The target is UPF0102 protein BTE48_06155 from Oceanospirillum.

Target sequence: MDKVQSYQMGMEAENYALAYLEQQGLGFSARNVRFKGGELDLVMQHHDVRVFVEVRFRKSNRYGNAAESITSTKQQRLIRAALLYNQRFPTSQPWRIDVVTLTPTTKTGVLNVQWLESAITA

Starting antibody Fv, numbered sequentially along each chain: VH: QVQLQQSGPGLVKPSQTLSLTCTVAGGSISSRGLDWSWIRQPAGKGLEWIGRIDDSESTYYNPSLKSRVTISVDTSKNQFSLRLSSVTAEDTAVYYCARNINNRAKVIRRMDVWGKGTTVTVSS VL: AIRMTQSPSSLSASVGDRVTITCQASQDIFFKVNWYQQKPGKAPKLLIYVANLLYTGVPSRFSGSGFGTDFTFTISSLQPEDIATYYCQQSYSDSDTFGQGTKLEIK

The predicted pose of the binder on its target:
Amino acid sequence: MDKVQSYQMGMEAENYALAYLEQQGLGFSARNVRFKGGELDLVMQHHDVRVFVEVRFRKSNRYGNAAESITSTKQQRLIRAALLYNQRFPTSQPWRIDVVTLTPTTKTGVLNVQWLESAITA
Amino acid sequence: QVQLQQSGPGLVKPSQTLSLTCTVAGGSISSRGLDWSWIRQPAGKGLEWIGRIDDSESTYYNPSLKSRVTISVDTSKNQFSLRLSSVTAEDTAVYYCARNINNRAKVIRRMDVWGKGTTVTVSS
Amino acid sequence: AIRMTQSPSSLSASVGDRVTITCQASQDIFFKVNWYQQKPGKAPKLLIYVANLLYTGVPSRFSGSGFGTDFTFTISSLQPEDIATYYCQQSYSDSDTFGQGTKLEIK
Repeated sequence: MDKVQSYQMGMEAENYALAYLEQQGLGFSARNVRFKGGELDLVMQHHDVRVFVEVRFRKSNRYGNAAESITSTKQQRLIRAALLYNQRFPTSQPWRIDVVTLTPTTKTGVLNVQWLESAITA
Repeated sequence: QVQLQQSGPGLVKPSQTLSLTCTVAGGSISSRGLDWSWIRQPAGKGLEWIGRIDDSESTYYNPSLKSRVTISVDTSKNQFSLRLSSVTAEDTAVYYCARNINNRAKVIRRMDVWGKGTTVTVSS
Repeated sequence: AIRMTQSPSSLSASVGDRVTITCQASQDIFFKVNWYQQKPGKAPKLLIYVANLLYTGVPSRFSGSGFGTDFTFTISSLQPEDIATYYCQQSYSDSDTFGQGTKLEIK
């Protein structure tokens, strides 16, 4: 187990997700925003909507669903962090929580990207 | 639309300094998230990155050329420049300038706009 | 210093063929590879960035893949206007190192 390599992998997954979402028309607002009990990977803007993005990097796509790997506890922490962010940076705009899952395949190193809009609801 | 307009002499004598200028049209050289790069290509050969200057005027150079290269920005003229000192025949190439666009987090860098190139010959 | 090694150095293919070019980085660069097309006598053009994102206006027959050290650039159905030299370039380090290029010709 290499903690440095795992941290770098997480950061690079976020970097890729940011580039992907920018190509889809979202604007960057903030990243790695920390609150007591929760953290936001990316905060983005899509038209008049504030978008909180959870980035997941799967080591294998053989079995499992990245959306299913987000526990109810983690989902509640994301919702809490989003609400705290909105308190600190008030907005009249609607907001949502999206999930971007990145899965390299084992055969070719092909990166599979799944973007689920509004994947986590309060 | 941003365009890059190259200027500078096409013939330089050995041991002299090559000076090239790239003018940004249709945009501002001072825009955040944009770096400015120089690349060269000897005839029949591949692309060689020379260096870049970022939006804070920090410079990054190819280690093999670092001792001879200076890249600078003149914001009043919307230009960036390359100086390559002590040239030899091995510096004969087509020289390109390029815009290096980065995202706001400055972690995704790519060269999205290129100048047309300036052929530079180093000869007696 | 990160080295980028392309294979093959040159290839010939027929219109309609699937073309594959590979690029190997000397260290893990994750997905931070860009691909450029240079037609004869012209400046390079960006086709793909961060391994597999198509730049604006690039036809869908162009694609990229890979993660880590091994990257692939693919033209799904070769067209006559695809005669060019193709370059990979890493953007992981402070240097923007190019591969040596792959010259593509039509039979």

All structures and binding effects here are model predictions, and experiments might show something different.

## Mutant 1: VL 30, 49 and 92

The predicted effect of VL p.Phe30Tyr + p.Tyr49His + p.Tyr92Asn on binding is severely detrimental. In the starting design, Phe30 in CDR-L1 rests against Gln8, Met9 and Glu12 of a target helix, framework Tyr49 hydrogen-bonds to target Gln23, and Tyr92 in CDR-L3 grazes Glu12. The mutant cannot be placed reliably on the target, so no single mutation can be blamed.

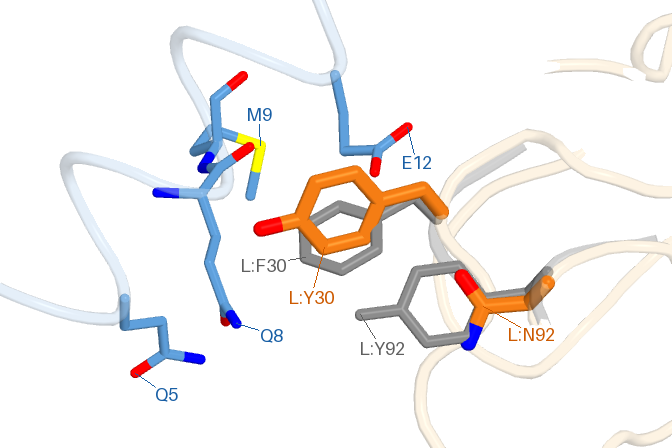
VL p.Phe30Tyr + p.Tyr92Asn overlaid on the starting pose near target Gln8, Met9 and Glu12, with old side chains gray, new ones orange and target residues blue. Dashes in these pictures mark polar contacts in a single prediction; some don't hold up in repeat predictions, and the text doesn't count them.

## Mutant 2: VH 104

Introduced into the starting design, VH p.Arg104Gly produces a predicted gain in binding. This CDR-H3 arginine only brushes target Glu22 and Phe28, whereas glycine hydrogen-bonds to Glu22 through its backbone. VH Asn103 also gains packing against target Leu18, and VL Tyr92 a hydrogen bond to target Gln8. Shedding a bulky, little-used side chain probably lets the loop settle closer. This mutant becomes the current lead.

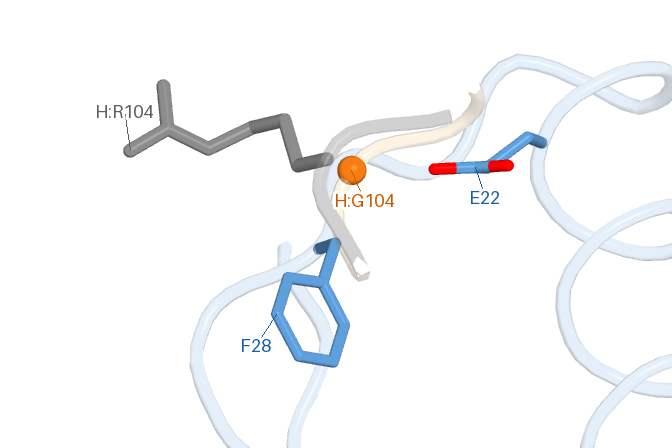
VH p.Arg104Gly beside target Glu22 and Phe28.

## Mutant 3: VL 31

Our model estimates that VL p.Phe31Val sharply diminishes binding. The CDR-L1 phenylalanine lies against target Glu12, Tyr16 and Leu111; with valine, no dependable pose emerges. A short, branched side chain presumably cannot cover the same surface. Phe31 stays.

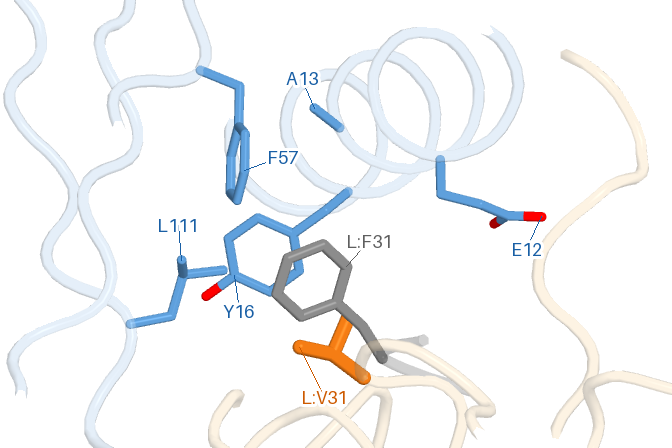
VL p.Phe31Val with target Glu12, Tyr16 and Leu111.

## Mutant 4: VH 108, VL 52 and 92

With VH p.Ile108Ser + VL p.Asn52Phe + VL p.Tyr92Asn, predicted binding deteriorates greatly versus the current lead. Ile108 in CDR-H3 packs against target Asn15 and Ala19, while Asn52 in CDR-L2 and Tyr92 hydrogen-bond to target Tyr16 and Gln8, respectively. The mutant's pose is too uncertain to interpret. It shares p.Tyr92Asn with mutant 1, which is suggestive but does not isolate a cause.

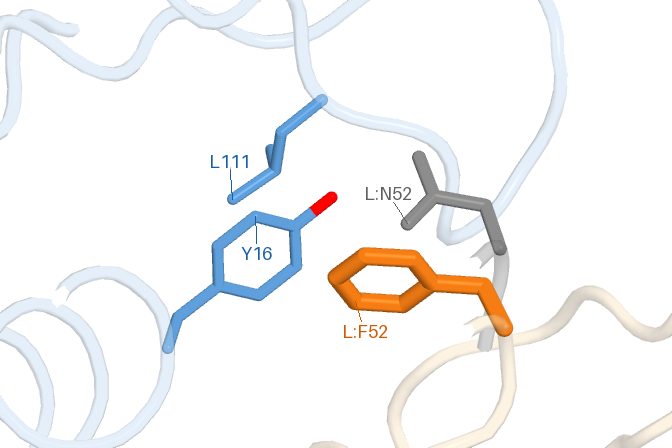
VL p.Asn52Phe near target Tyr16 and Leu111.

## Mutant 5: VH 103

The computed effect of VH p.Asn103Leu on binding is detrimental. Asparagine at this CDR-H3 position sits against target Leu18 and Glu22, but leucine keeps only a glancing contact with Glu22. In this version of the loop, the more hydrophobic residue apparently fits less well, and the current lead is unchanged.

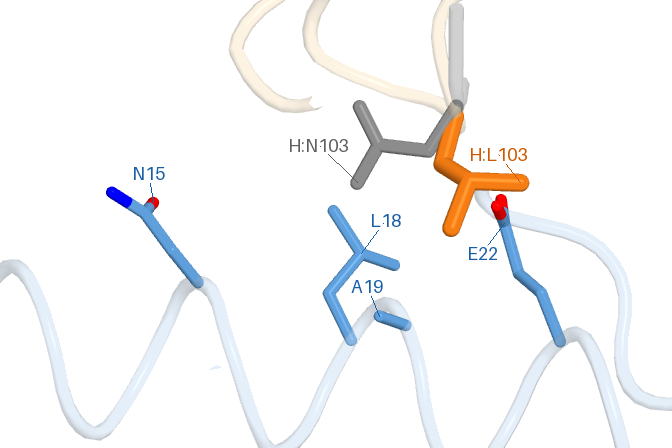
VH p.Asn103Leu near target Leu18 and Glu22.

## Mutant 6: VH 103 and 105, VL 53

Introduced into the current lead, VH p.Asn103Leu + VH p.Ala105Ser + VL p.Leu53Phe produces a predicted gain in binding. This time Leu103 keeps both Leu18 and Glu22 of the target. Ser105 touches target Phe28 more lightly than alanine does. Phe53 in CDR-L2 covers the same target residues as leucine (Tyr16, Ala19, Tyr20 and Gln23), where a ring may suit the two tyrosines.

Elsewhere, VH Gly104 loses its bond to Glu22, VH Arg110 forms a salt bridge with that glutamate, and VL Asn52 bonds to the backbone of target Gly109. Because p.Asn103Leu alone is unfavorable, its partners or the combination probably account for the gain. All three are carried forward.

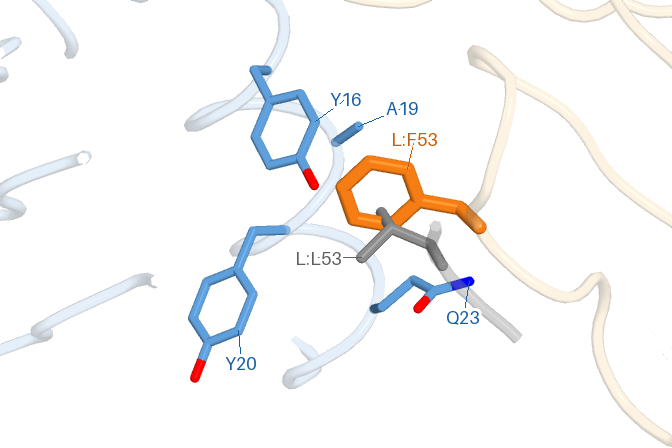
VL p.Leu53Phe against target Tyr16, Ala19, Tyr20 and Gln23.

## Mutant 7: VL 32

Our model estimates that VL p.Lys32Tyr boosts binding. The CDR-L1 lysine forms a salt bridge with target Glu12; tyrosine both packs against and hydrogen-bonds to Glu12 and Asn15. A rigid ring with a polar tip seems to serve this polar stretch of helix better than a flexible charge. VH Ser105 also bonds to Asn15, and VH Ile108 takes over target Leu18 as VH Leu103 loses its packing. This is now the current lead.

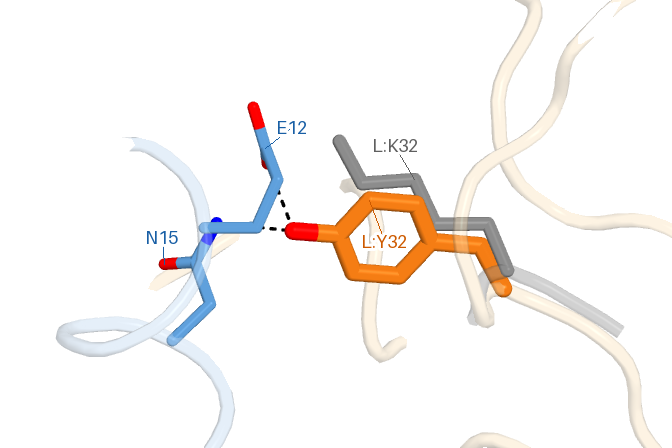
VL p.Lys32Tyr with target Glu12 and Asn15.

## Mutant 8: VH 108

With VH p.Ile108Leu, predicted binding holds steady. Isoleucine contacts target Leu18 and Ala19, leucine shifts to Asn15 and Leu18, and VH Ser105 loses its bond to Asn15. The site seems to accept either hydrophobic isomer, and Ile108 remains.

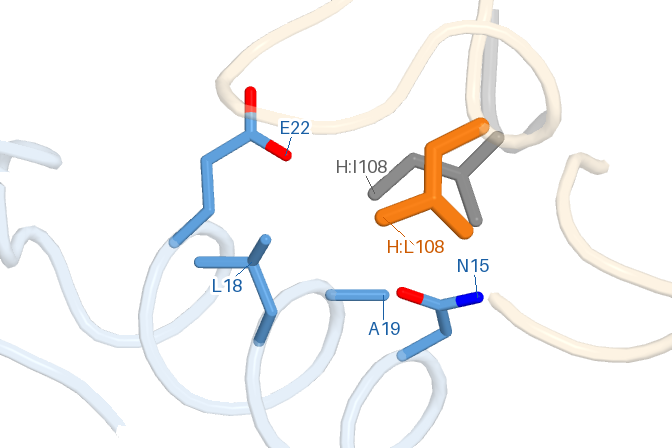
VH p.Ile108Leu near target Asn15, Leu18 and Ala19.

## Mutant 9: VL 31

The predicted effect of VL p.Phe31Ile on binding is strongly detrimental. In the current lead, phenylalanine spans target Met9, Glu12 and Tyr16; isoleucine reaches only Tyr16, and modest new packing elsewhere does not compensate. Together with the valine result, this suggests that the position needs the ring's breadth as well as its hydrophobicity. Phe31 is kept.

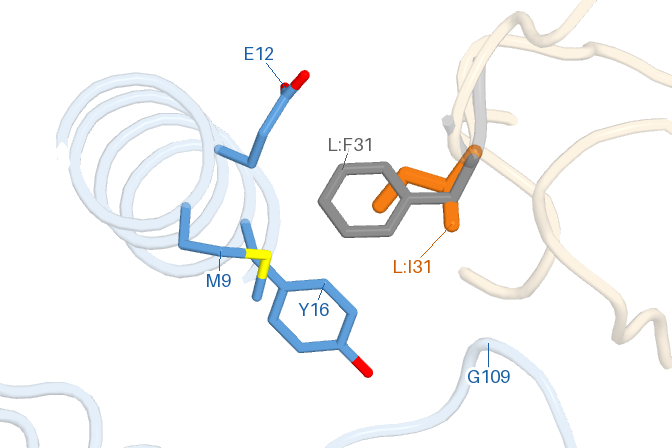
VL p.Phe31Ile with target Met9, Glu12 and Tyr16.

## Mutant 10: VH 34, 101 and 106

Introduced into the current lead, VH p.Leu34Tyr + p.Ile101Lys + p.Lys106Ser produces no net change in predicted binding. Positions 34 (CDR-H1) and 106 (CDR-H3) make no lasting target contact before or after. Lys101 in CDR-H3 forms a salt bridge with target Glu22, which isoleucine does not reach, while VL Phe31 loses target Met9. An added charge pair is no guarantee of improvement, and none of these mutations is kept.

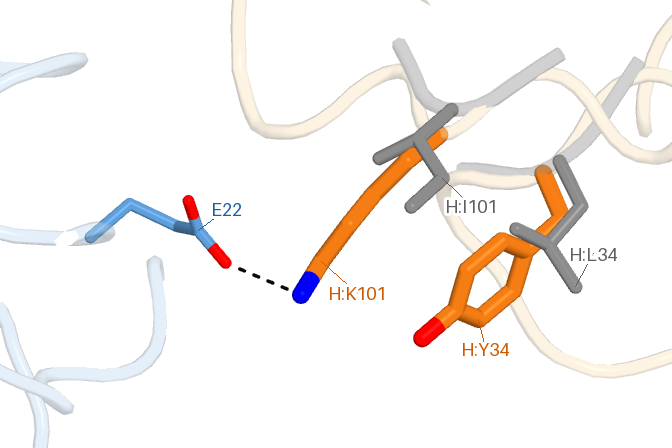
VH p.Ile101Lys + p.Leu34Tyr, shown with target Glu22.

## Mutant 11: VH 101 and 108, VL 52

Our model estimates that VH p.Ile101Lys + VH p.Ile108Leu + VL p.Asn52Pro does not change binding appreciably. Here Lys101 stays clear of the target, and Leu108 shifts as before. Pro52 rests on target Tyr16, giving up asparagine's hydrogen bonds to Tyr16 and Gly109 and its packing with target Val110. Those contacts appear dispensable in this combination, though the current lead stands.

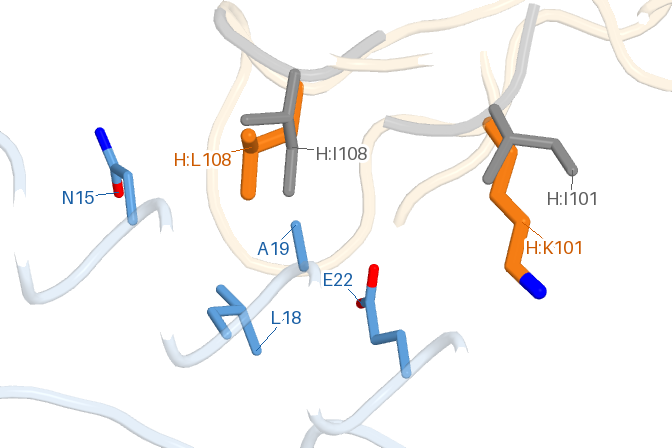
VH p.Ile108Leu + p.Ile101Lys, shown with target Asn15, Leu18, Ala19 and Glu22.

## Mutant 12: VH 108, VL 51 and 52

With VH p.Ile108Leu + VL p.Ala51Thr + VL p.Asn52Pro, computed binding stays level with the current lead. Leu108 and Pro52 repeat their contacts from mutant 11. Thr51 in CDR-L2 skims target Gly109, where alanine has no regular contact. This edge of the loop looks tolerant, but nothing is carried forward.

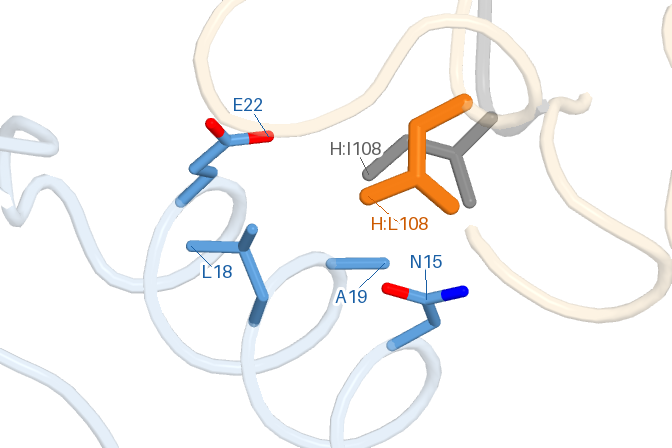
VH p.Ile108Leu beside target Asn15, Leu18 and Ala19.

## Mutant 13: VH 101

The predicted effect of VH p.Ile101Lys alone on binding is neutral. Neither side chain engages the target consistently, so the salt bridge in mutant 10 seems to be incidental or dependent on context. Ile101 stays.

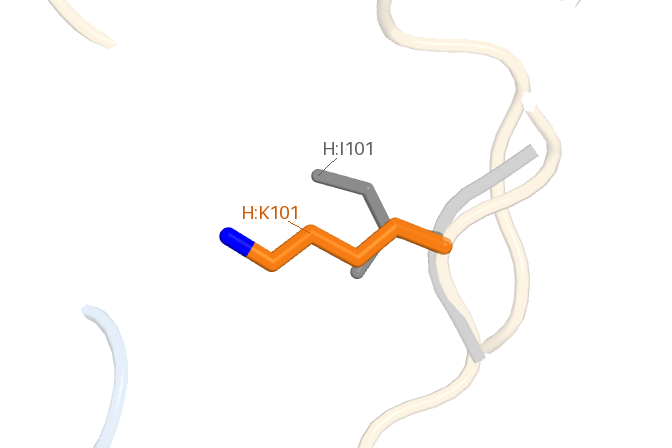
VH p.Ile101Lys, with no target residue close enough to draw.

## Mutant 14: VL 32

Introduced into the current lead, VL p.Tyr32Gln produces a predicted loss in binding. Glutamine keeps the hydrogen bond to target Glu12, but loses the bond to Asn15 and the packing against both. VH Gly104 and Ser105 also lose bonds to target Arg31 and Asn15, respectively. Like lysine, glutamine engages only Glu12, which suggests that tyrosine's advantage lies in covering both residues. Tyr32 is retained.

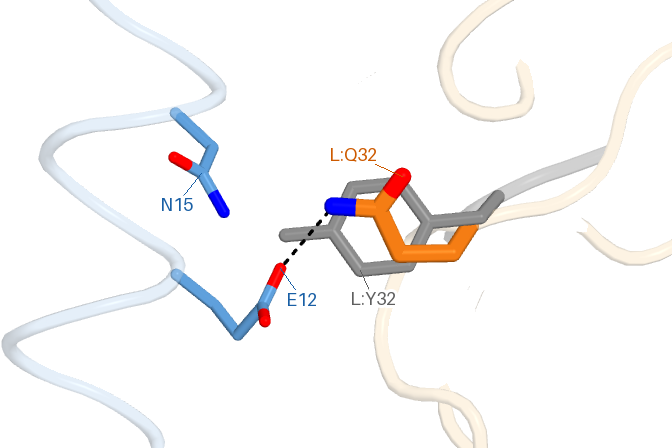
VL p.Tyr32Gln with target Glu12 and Asn15.

## Mutant 15: VL 30

Our model estimates that VL p.Phe30Val leaves binding about the same. Valine keeps phenylalanine's contact with target Glu12 but loses Gln8, while VL Tyr49 gains backbone hydrogen bonds with target Ala19 and Gln23. Position 30 thus tolerates a substitution that neighboring position 31 does not. The current lead is unchanged.

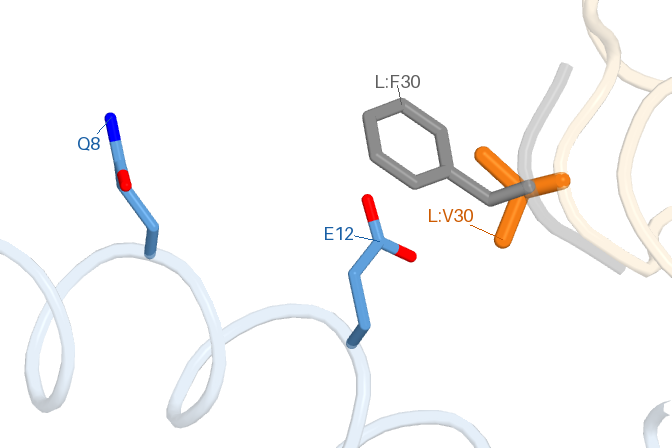
VL p.Phe30Val near target Gln8 and Glu12.

## The final design

The best design overall is mutant 7, which carries VH p.Asn103Leu + p.Arg104Gly + p.Ala105Ser and VL p.Lys32Tyr + p.Leu53Phe. It is predicted to bind far better than the starting design, with a confidently modelled interface.

Final sequence: VH: QVQLQQSGPGLVKPSQTLSLTCTVAGGSISSRGLDWSWIRQPAGKGLEWIGRIDDSESTYYNPSLKSRVTISVDTSKNQFSLRLSSVTAEDTAVYYCARNINLGSKVIRRMDVWGKGTTVTVSS VL: AIRMTQSPSSLSASVGDRVTITCQASQDIFFYVNWYQQKPGKAPKLLIYVANFLYTGVPSRFSGSGFGTDFTFTISSLQPEDIATYYCQQSYSDSDTFGQGTKLEIK

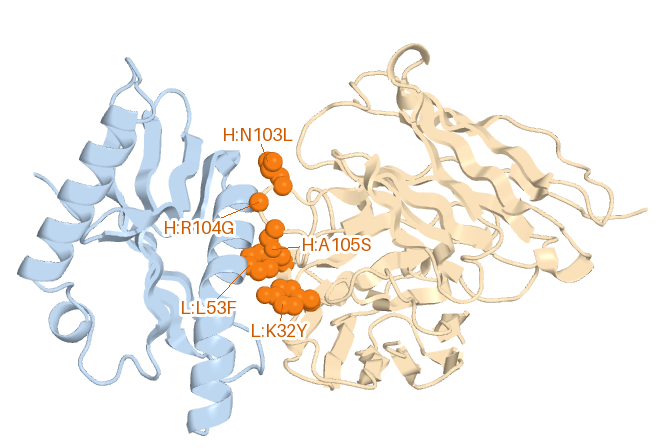
The final complex, with the target pale blue, the binder pale orange and side chains that differ from the start as orange spheres.

## What the target wants

The predictions favor broad aromatic coverage of the target helix from Gln8 to Gln23. The clearest preferences are phenylalanine at VL 31, across target Met9, Glu12 and Tyr16, and tyrosine at VL 32, combining packing with hydrogen bonds to Glu12 and Asn15. VL Phe53 covers target Tyr16, Ala19 and Tyr20, although its own contribution is never isolated.

In CDR-H3, they favor glycine over arginine at VH 104 and accept isoleucine or leucine at VH 108, against target Leu18. VH Arg110 pairs with target Glu22, and adding lysine at VH 101 brings no predicted benefit. VL 30 tolerates valine, and VL 52 tolerates proline in the combinations tried.

The predictions argue against smaller branched residues at VL 31 and against flexible side chains at VL 32 that reach only Glu12. Asparagine at VL 92 deserves caution, though it appears only alongside other mutations.